Client: The target is a Gcp-like domain-containing protein from Actinomycetes.

Target sequence: MHLSPAADADSRPAVATLAARVKVDARAHAEVLTPQILECLTEAGVRRDELDALVVGIGPGPFTGLRVGMATAAAFGDALGLPVHGVCSLDAIAVDAASEQRDVGELLVVTDARRREVYWARYLHGVRTAGPEVCKPGDVPLGEAVAIAGSAAHVDFFDLPVLPSESPSPAGLVTVAAAELLAGTAPEALVPLYLRRPDAVENSFRTLDRTGA

Starting minibinder: EEEEEEEEELTFDTTLDRSGNRLIAIFRVTADDEEDDDDDDELEELFEPMLEKINELARKADFDSDEGFELFVREFQEAFRQFREALRRFRRR

Consultant: All structures and binding outcomes here are computational predictions, not measurements.

Client: What is your verdict on the binder changes A25->Y and L43->G: a help, a hindrance, or neither?

Consultant: A large hindrance to predicted binding. Binder A25 pairs its backbone with target A53 and V55 and sits against target L51, while binder L43 touches target F63. The variant has no reliable pose, so I can only infer that tyrosine crowds the paired strands or glycine loosens the first helix.

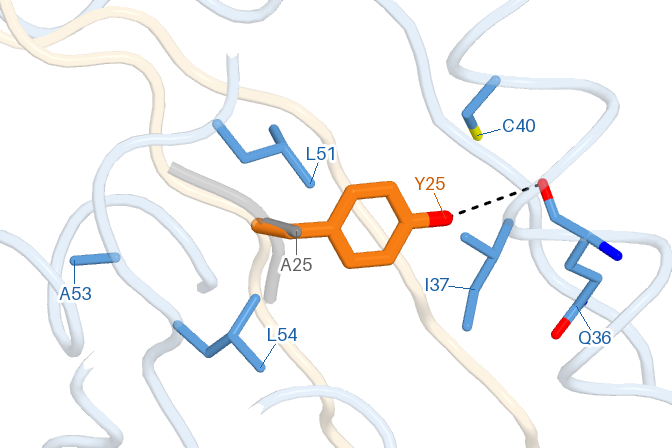
Binder A25->Y near target I37, L51, A53 and L54, with the old side chain gray, the new one orange and target residues blue. Here and below, any dashes link polar atoms that lie close in one sampled model; the text follows the consensus of the predictions, so the two can differ.

Client: Do E7->D, D13->S and F27->T compromise binding relative to the incumbent, our starting design?

Consultant: Yes, severely, in the prediction. Binder E7 only grazes the target and D13 touches target V22, but F27, on the second strand, nestles among target I37, T72, A73 and F76. Losing that hydrophobic ring is the likeliest cause, though no dependable complex emerges to show it.

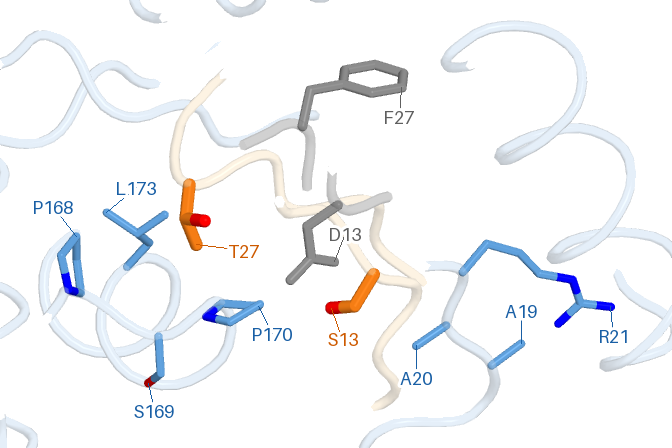
Binder F27->T and D13->S, overlaid on the earlier pose, with target A20, R21, P168 and P170.

Client: What happens to binding with L23->P and R84->H?

Consultant: Predicted binding gets far weaker. Binder L23 makes backbone hydrogen bonds with target D52, and binder R84 forms a salt bridge with target E31. Proline lacks the amide hydrogen used in strand pairing, and histidine is mostly uncharged. Either could matter, but the variant cannot be placed with confidence.

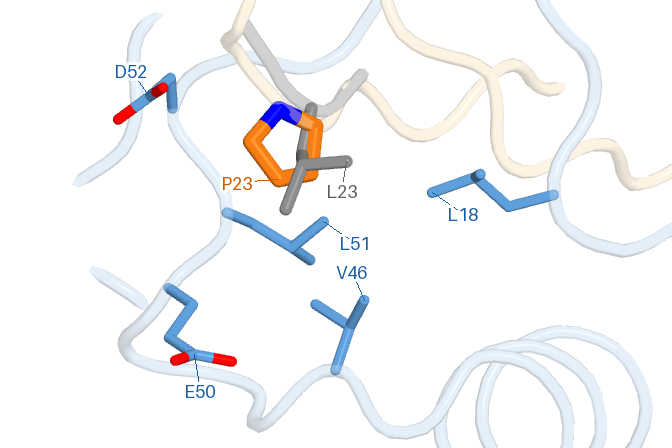
Binder L23->P beside target V46, E50, L51 and D52.

Client: True or false: F12->Y with I26->A would boost affinity.

Consultant: True, predicted affinity goes up, and this becomes the incumbent. On the first strand, binder Y12 keeps its backbone bond to target K23 and its packing against V32 and L33, while leaving A28 and H29. Binder A26 retains target P170 but gives up V55, L173 and V174. These contacts do not explain the gain, and neither change can be credited alone.

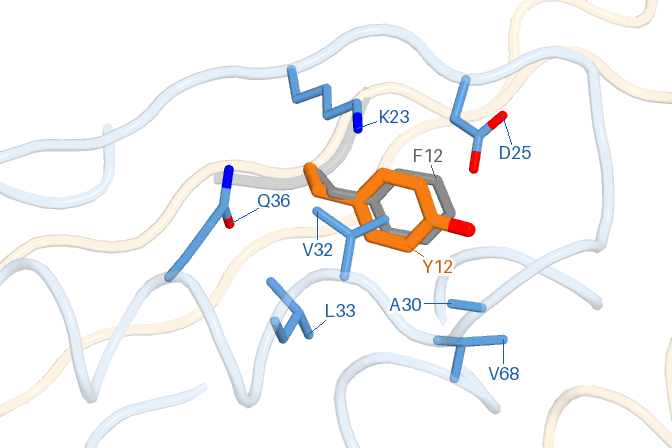
Binder F12->Y among target K23, D25, V32, L33 and Q36.

Client: Is R22->H a help, a hindrance, or neither?

Consultant: Neither, by prediction, so R22 stays. Both side chains lie against target D52 and L182, and histidine adds L181. This suggests that arginine's charge is dispensable here.

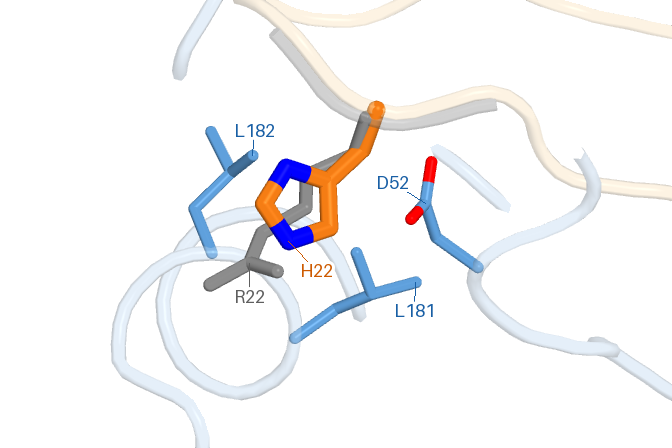
Binder R22->H beside target D52, L181 and L182.

Client: Do T15->S, F47->A and F63->T compromise binding?

Consultant: No, they are a predicted improvement, and all are carried forward. In the loop between the helices, binder F63 only touches target A79, whereas T63 also hydrogen-bonds to that residue's backbone, reaches target L80 and makes a backbone bond to target R48. Binder S15 loses target T17, and binder A47 loses target R67. A better-anchored loop may outweigh those losses, but the effects are not separated.

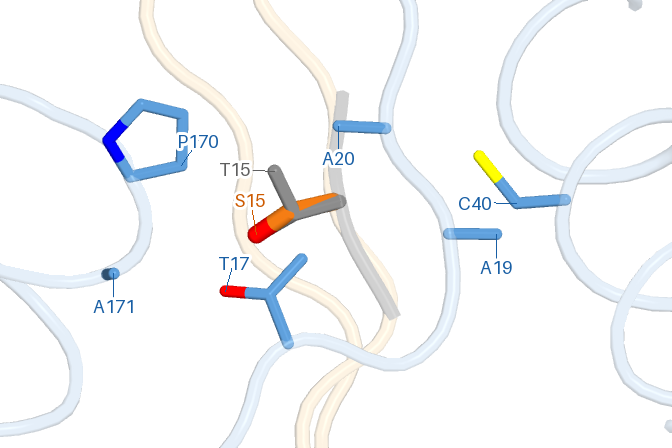
Binder T15->S near target T17, A20 and P170.

Client: What happens if we go with S15->L, S19->E and A31->R?

Consultant: Modelled binding gets much weaker. Binder L15 gains target T17 and A171, but E19 loses serine's hydrogen bond to the backbone of target A14. Binder A31 rests on target P62, whereas R31 brings a positive charge near target R114. Repulsion and the lost bond are both plausible causes.

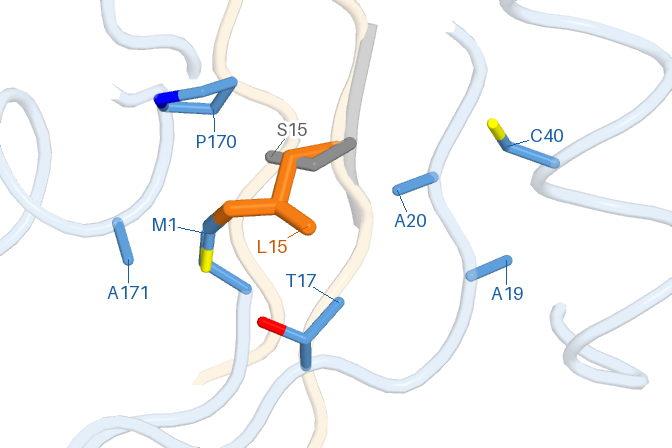
Binder S15->L near target T17, P170 and A171.

Client: True or false: L23->V with D39->V would raise affinity.

Consultant: False; computed affinity goes down. Binder V23 still bonds to target D52 but loses leucine's packing against V46, E50 and L51 and its backbone pairing with A53. Binder V39 reaches target F63 and Y194 from a previously unengaged loop position, apparently without making up the difference.

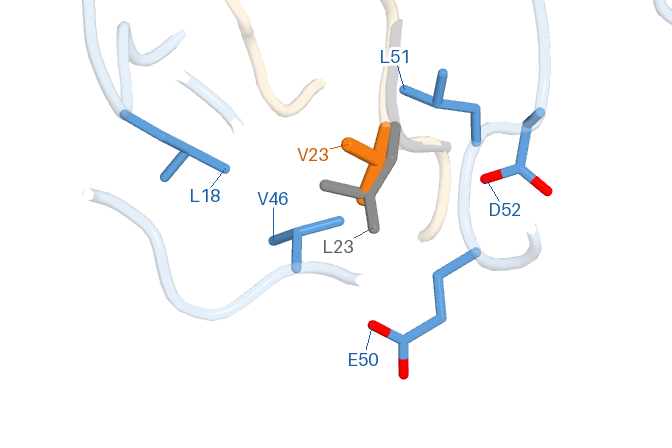
Binder L23->V with target V46, E50, L51 and D52.

Client: And your verdict on L23->V alone?

Consultant: A predicted hindrance. The same contacts disappear at binder position 23, so this change is enough to do harm. Valine is hydrophobic and suits strands, but it seems too short to reach the patch around target V46 and L51.

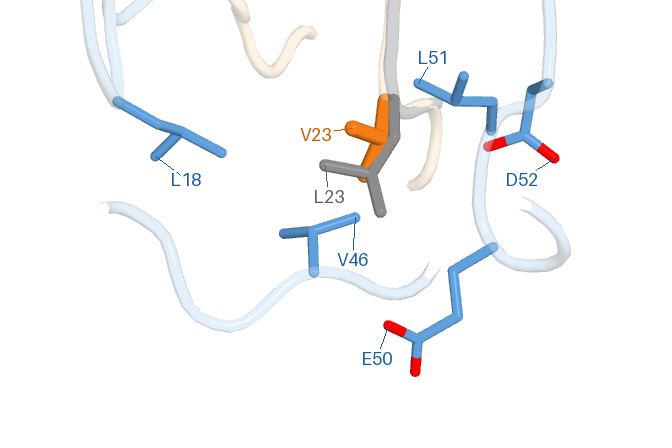
Binder L23->V near target L18, V46 and L51.

Client: Does F80->L compromise binding relative to the incumbent?

Consultant: No, predicted binding improves, making this the new incumbent. On the second helix, binder F80 touches target V68, while L80 touches target A30. Elsewhere, binder D36 replaces D37 against target R114, and binder E44 gains packing with target Y194. The smaller, more flexible side chain may let the helix settle better.

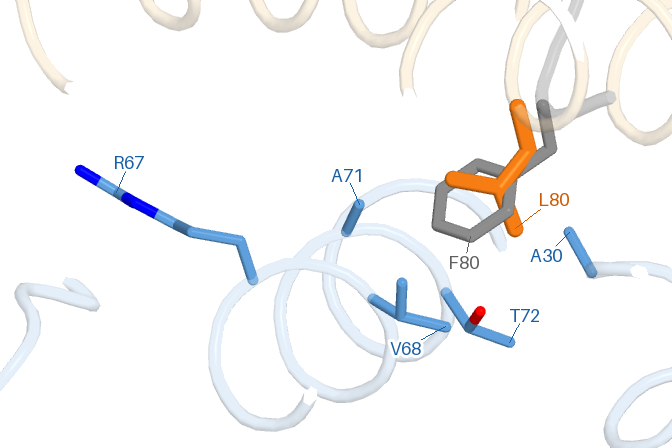
Binder F80->L near target A30, R67 and V68.

Client: What happens with L10->F and Y12->R?

Consultant: Expected binding falls sharply. The pose shifts, and the binder's first strand loses its backbone pairing with target D25 and K23. Binder F10 ends up against target I37, and R12 merely brushes target L18. A charge probably suits the hydrophobic patch at target V32 and L33 poorly, though F10 may contribute.

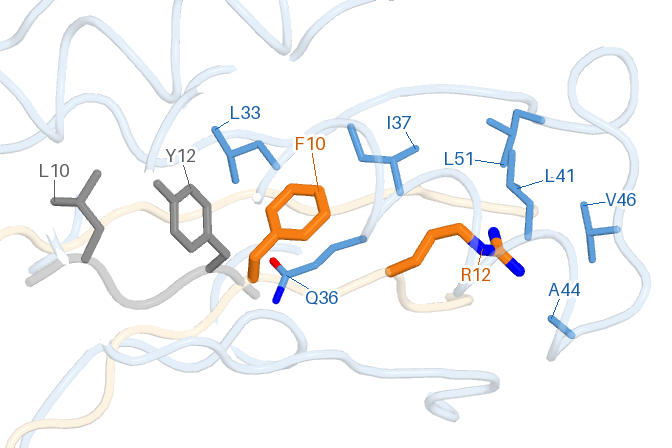
Binder Y12->R and L10->F, with the old binder overlaid on the new pose, near target L33, Q36 and I37.

Client: True or false: E9->V would boost affinity.

Consultant: False; predicted affinity stays level, and E9 is kept. Valine holds on to target A26 and loses V24, suggesting that this loop position depends little on either its charge or that contact.

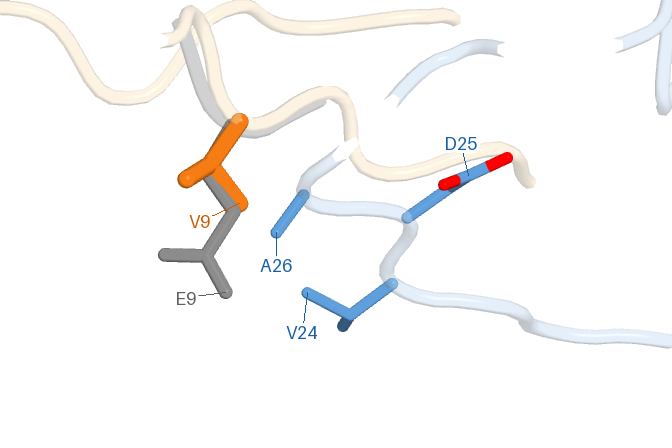
Binder E9->V beside target V24, D25 and A26.

Client: Are A25->L, E44->I and Q77->F a help, a hindrance, or neither?

Consultant: A hindrance, as modelled. Binder L25 keeps its strand pairing and adds target I37, L51 and L54, while binder F77 adds target T34. However, binder I44 loses glutamate's salt bridge to target R67, hydrogen bond to Y194 and contact with F63. Those losses, or crowding by the new leucine, may outweigh the extra packing.

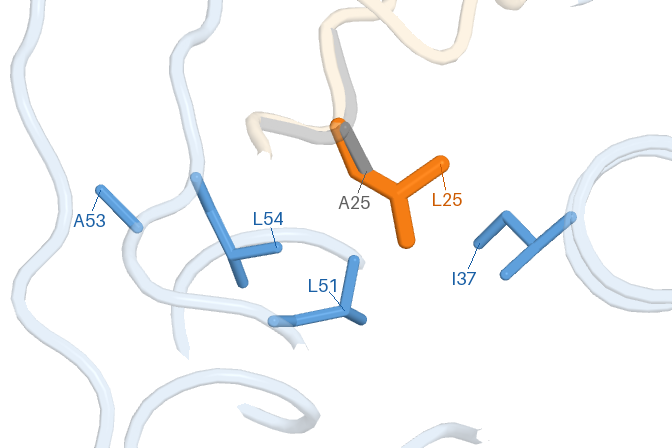
Binder A25->L among target I37, L51, A53 and L54.

Client: Do T11->V and F27->I compromise binding?

Consultant: No, the variant is predicted to roughly match the incumbent, which stays. Binder V11 touches target V24, as threonine does. Binder I27 keeps the backbone bonds to target V55 and G57 and the packing with L33, I37 and A73, trading L54 and T72 for V56 and G69. Considering the earlier threonine variant, hydrophobic bulk seems more important here than aromaticity.

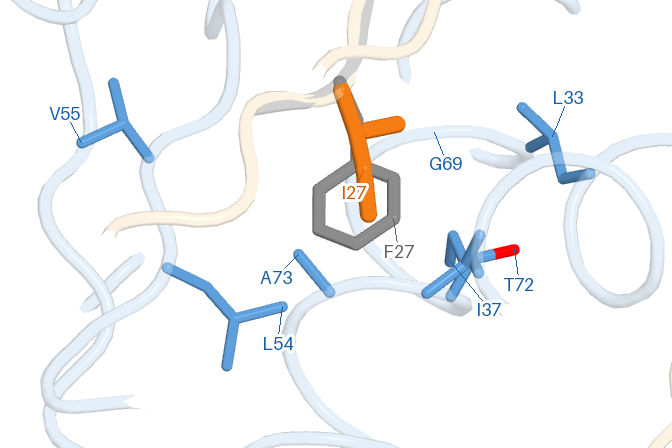
Binder F27->I among target L33, I37, G69 and A73.

Client: What happens to binding with D37->R and F69->Q?

Consultant: It is predicted to weaken greatly. Binder F69, on the second helix, fits against target L38, R48, F76 and L80, whereas Q69 makes no lasting contact. Binder D37 is unengaged, and R37 only skims target R114 and R115. Losing the hydrophobic anchor is the likelier cause, although like charges could add to it.

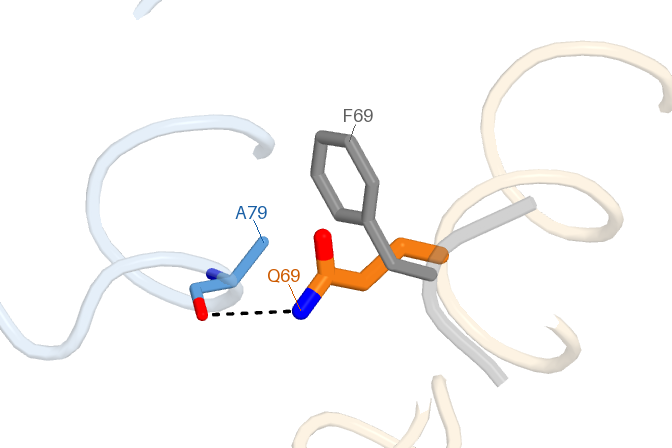
Binder F69->Q near target A79, with the old binder overlaid on the new pose.

Client: Which design comes out best overall?

Consultant: The one carrying F12->Y, T15->S, I26->A, F47->A, F63->T and F80->L. Its predicted binding is far better than the starting design's, and its interface is modelled with confidence.

Final sequence: EEEEEEEEELTYDTSLDRSGNRLIAAFRVTADDEEDDDDDDELEELAEPMLEKINELARKADTDSDEGFELFVREFQEALRQFREALRRFRRR

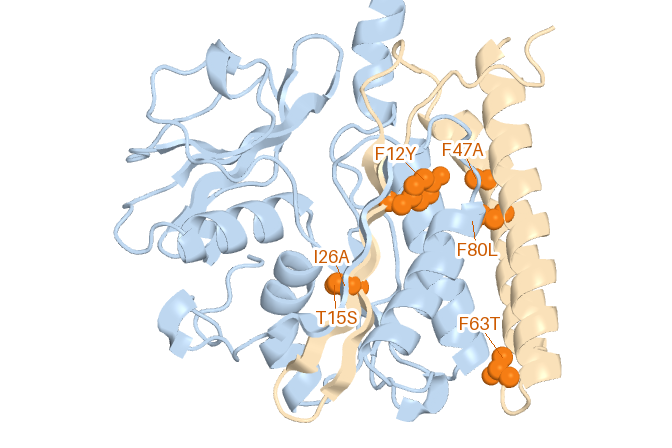
The final complex, with the target pale blue, the binder pale orange and side chains that differ from the start as orange spheres.

Client: So what does this target want from a binder?

Consultant: The predictions favor two binder strands pairing with the target's backbone, along target A16 to D25 and D52 to G57. On those binder strands, they favor an aromatic residue at 12, leucine's reach at 23, a bulky hydrophobic residue at 27 and probably a small one at 25. Elsewhere on the binder, they favor glutamate at 44 facing target R67 and Y194, a small hydrogen-bonding residue at 63, phenylalanine at 69 and leucine at 80. Of these preferences, only 23 and 80 rest on single changes; the others are inferred from combinations.

Binder positions 9 and 22 look tolerant. The predictions argue against proline in a paired strand, polar or charged replacements for the hydrophobic anchors, and positive charge near target R114 and R115.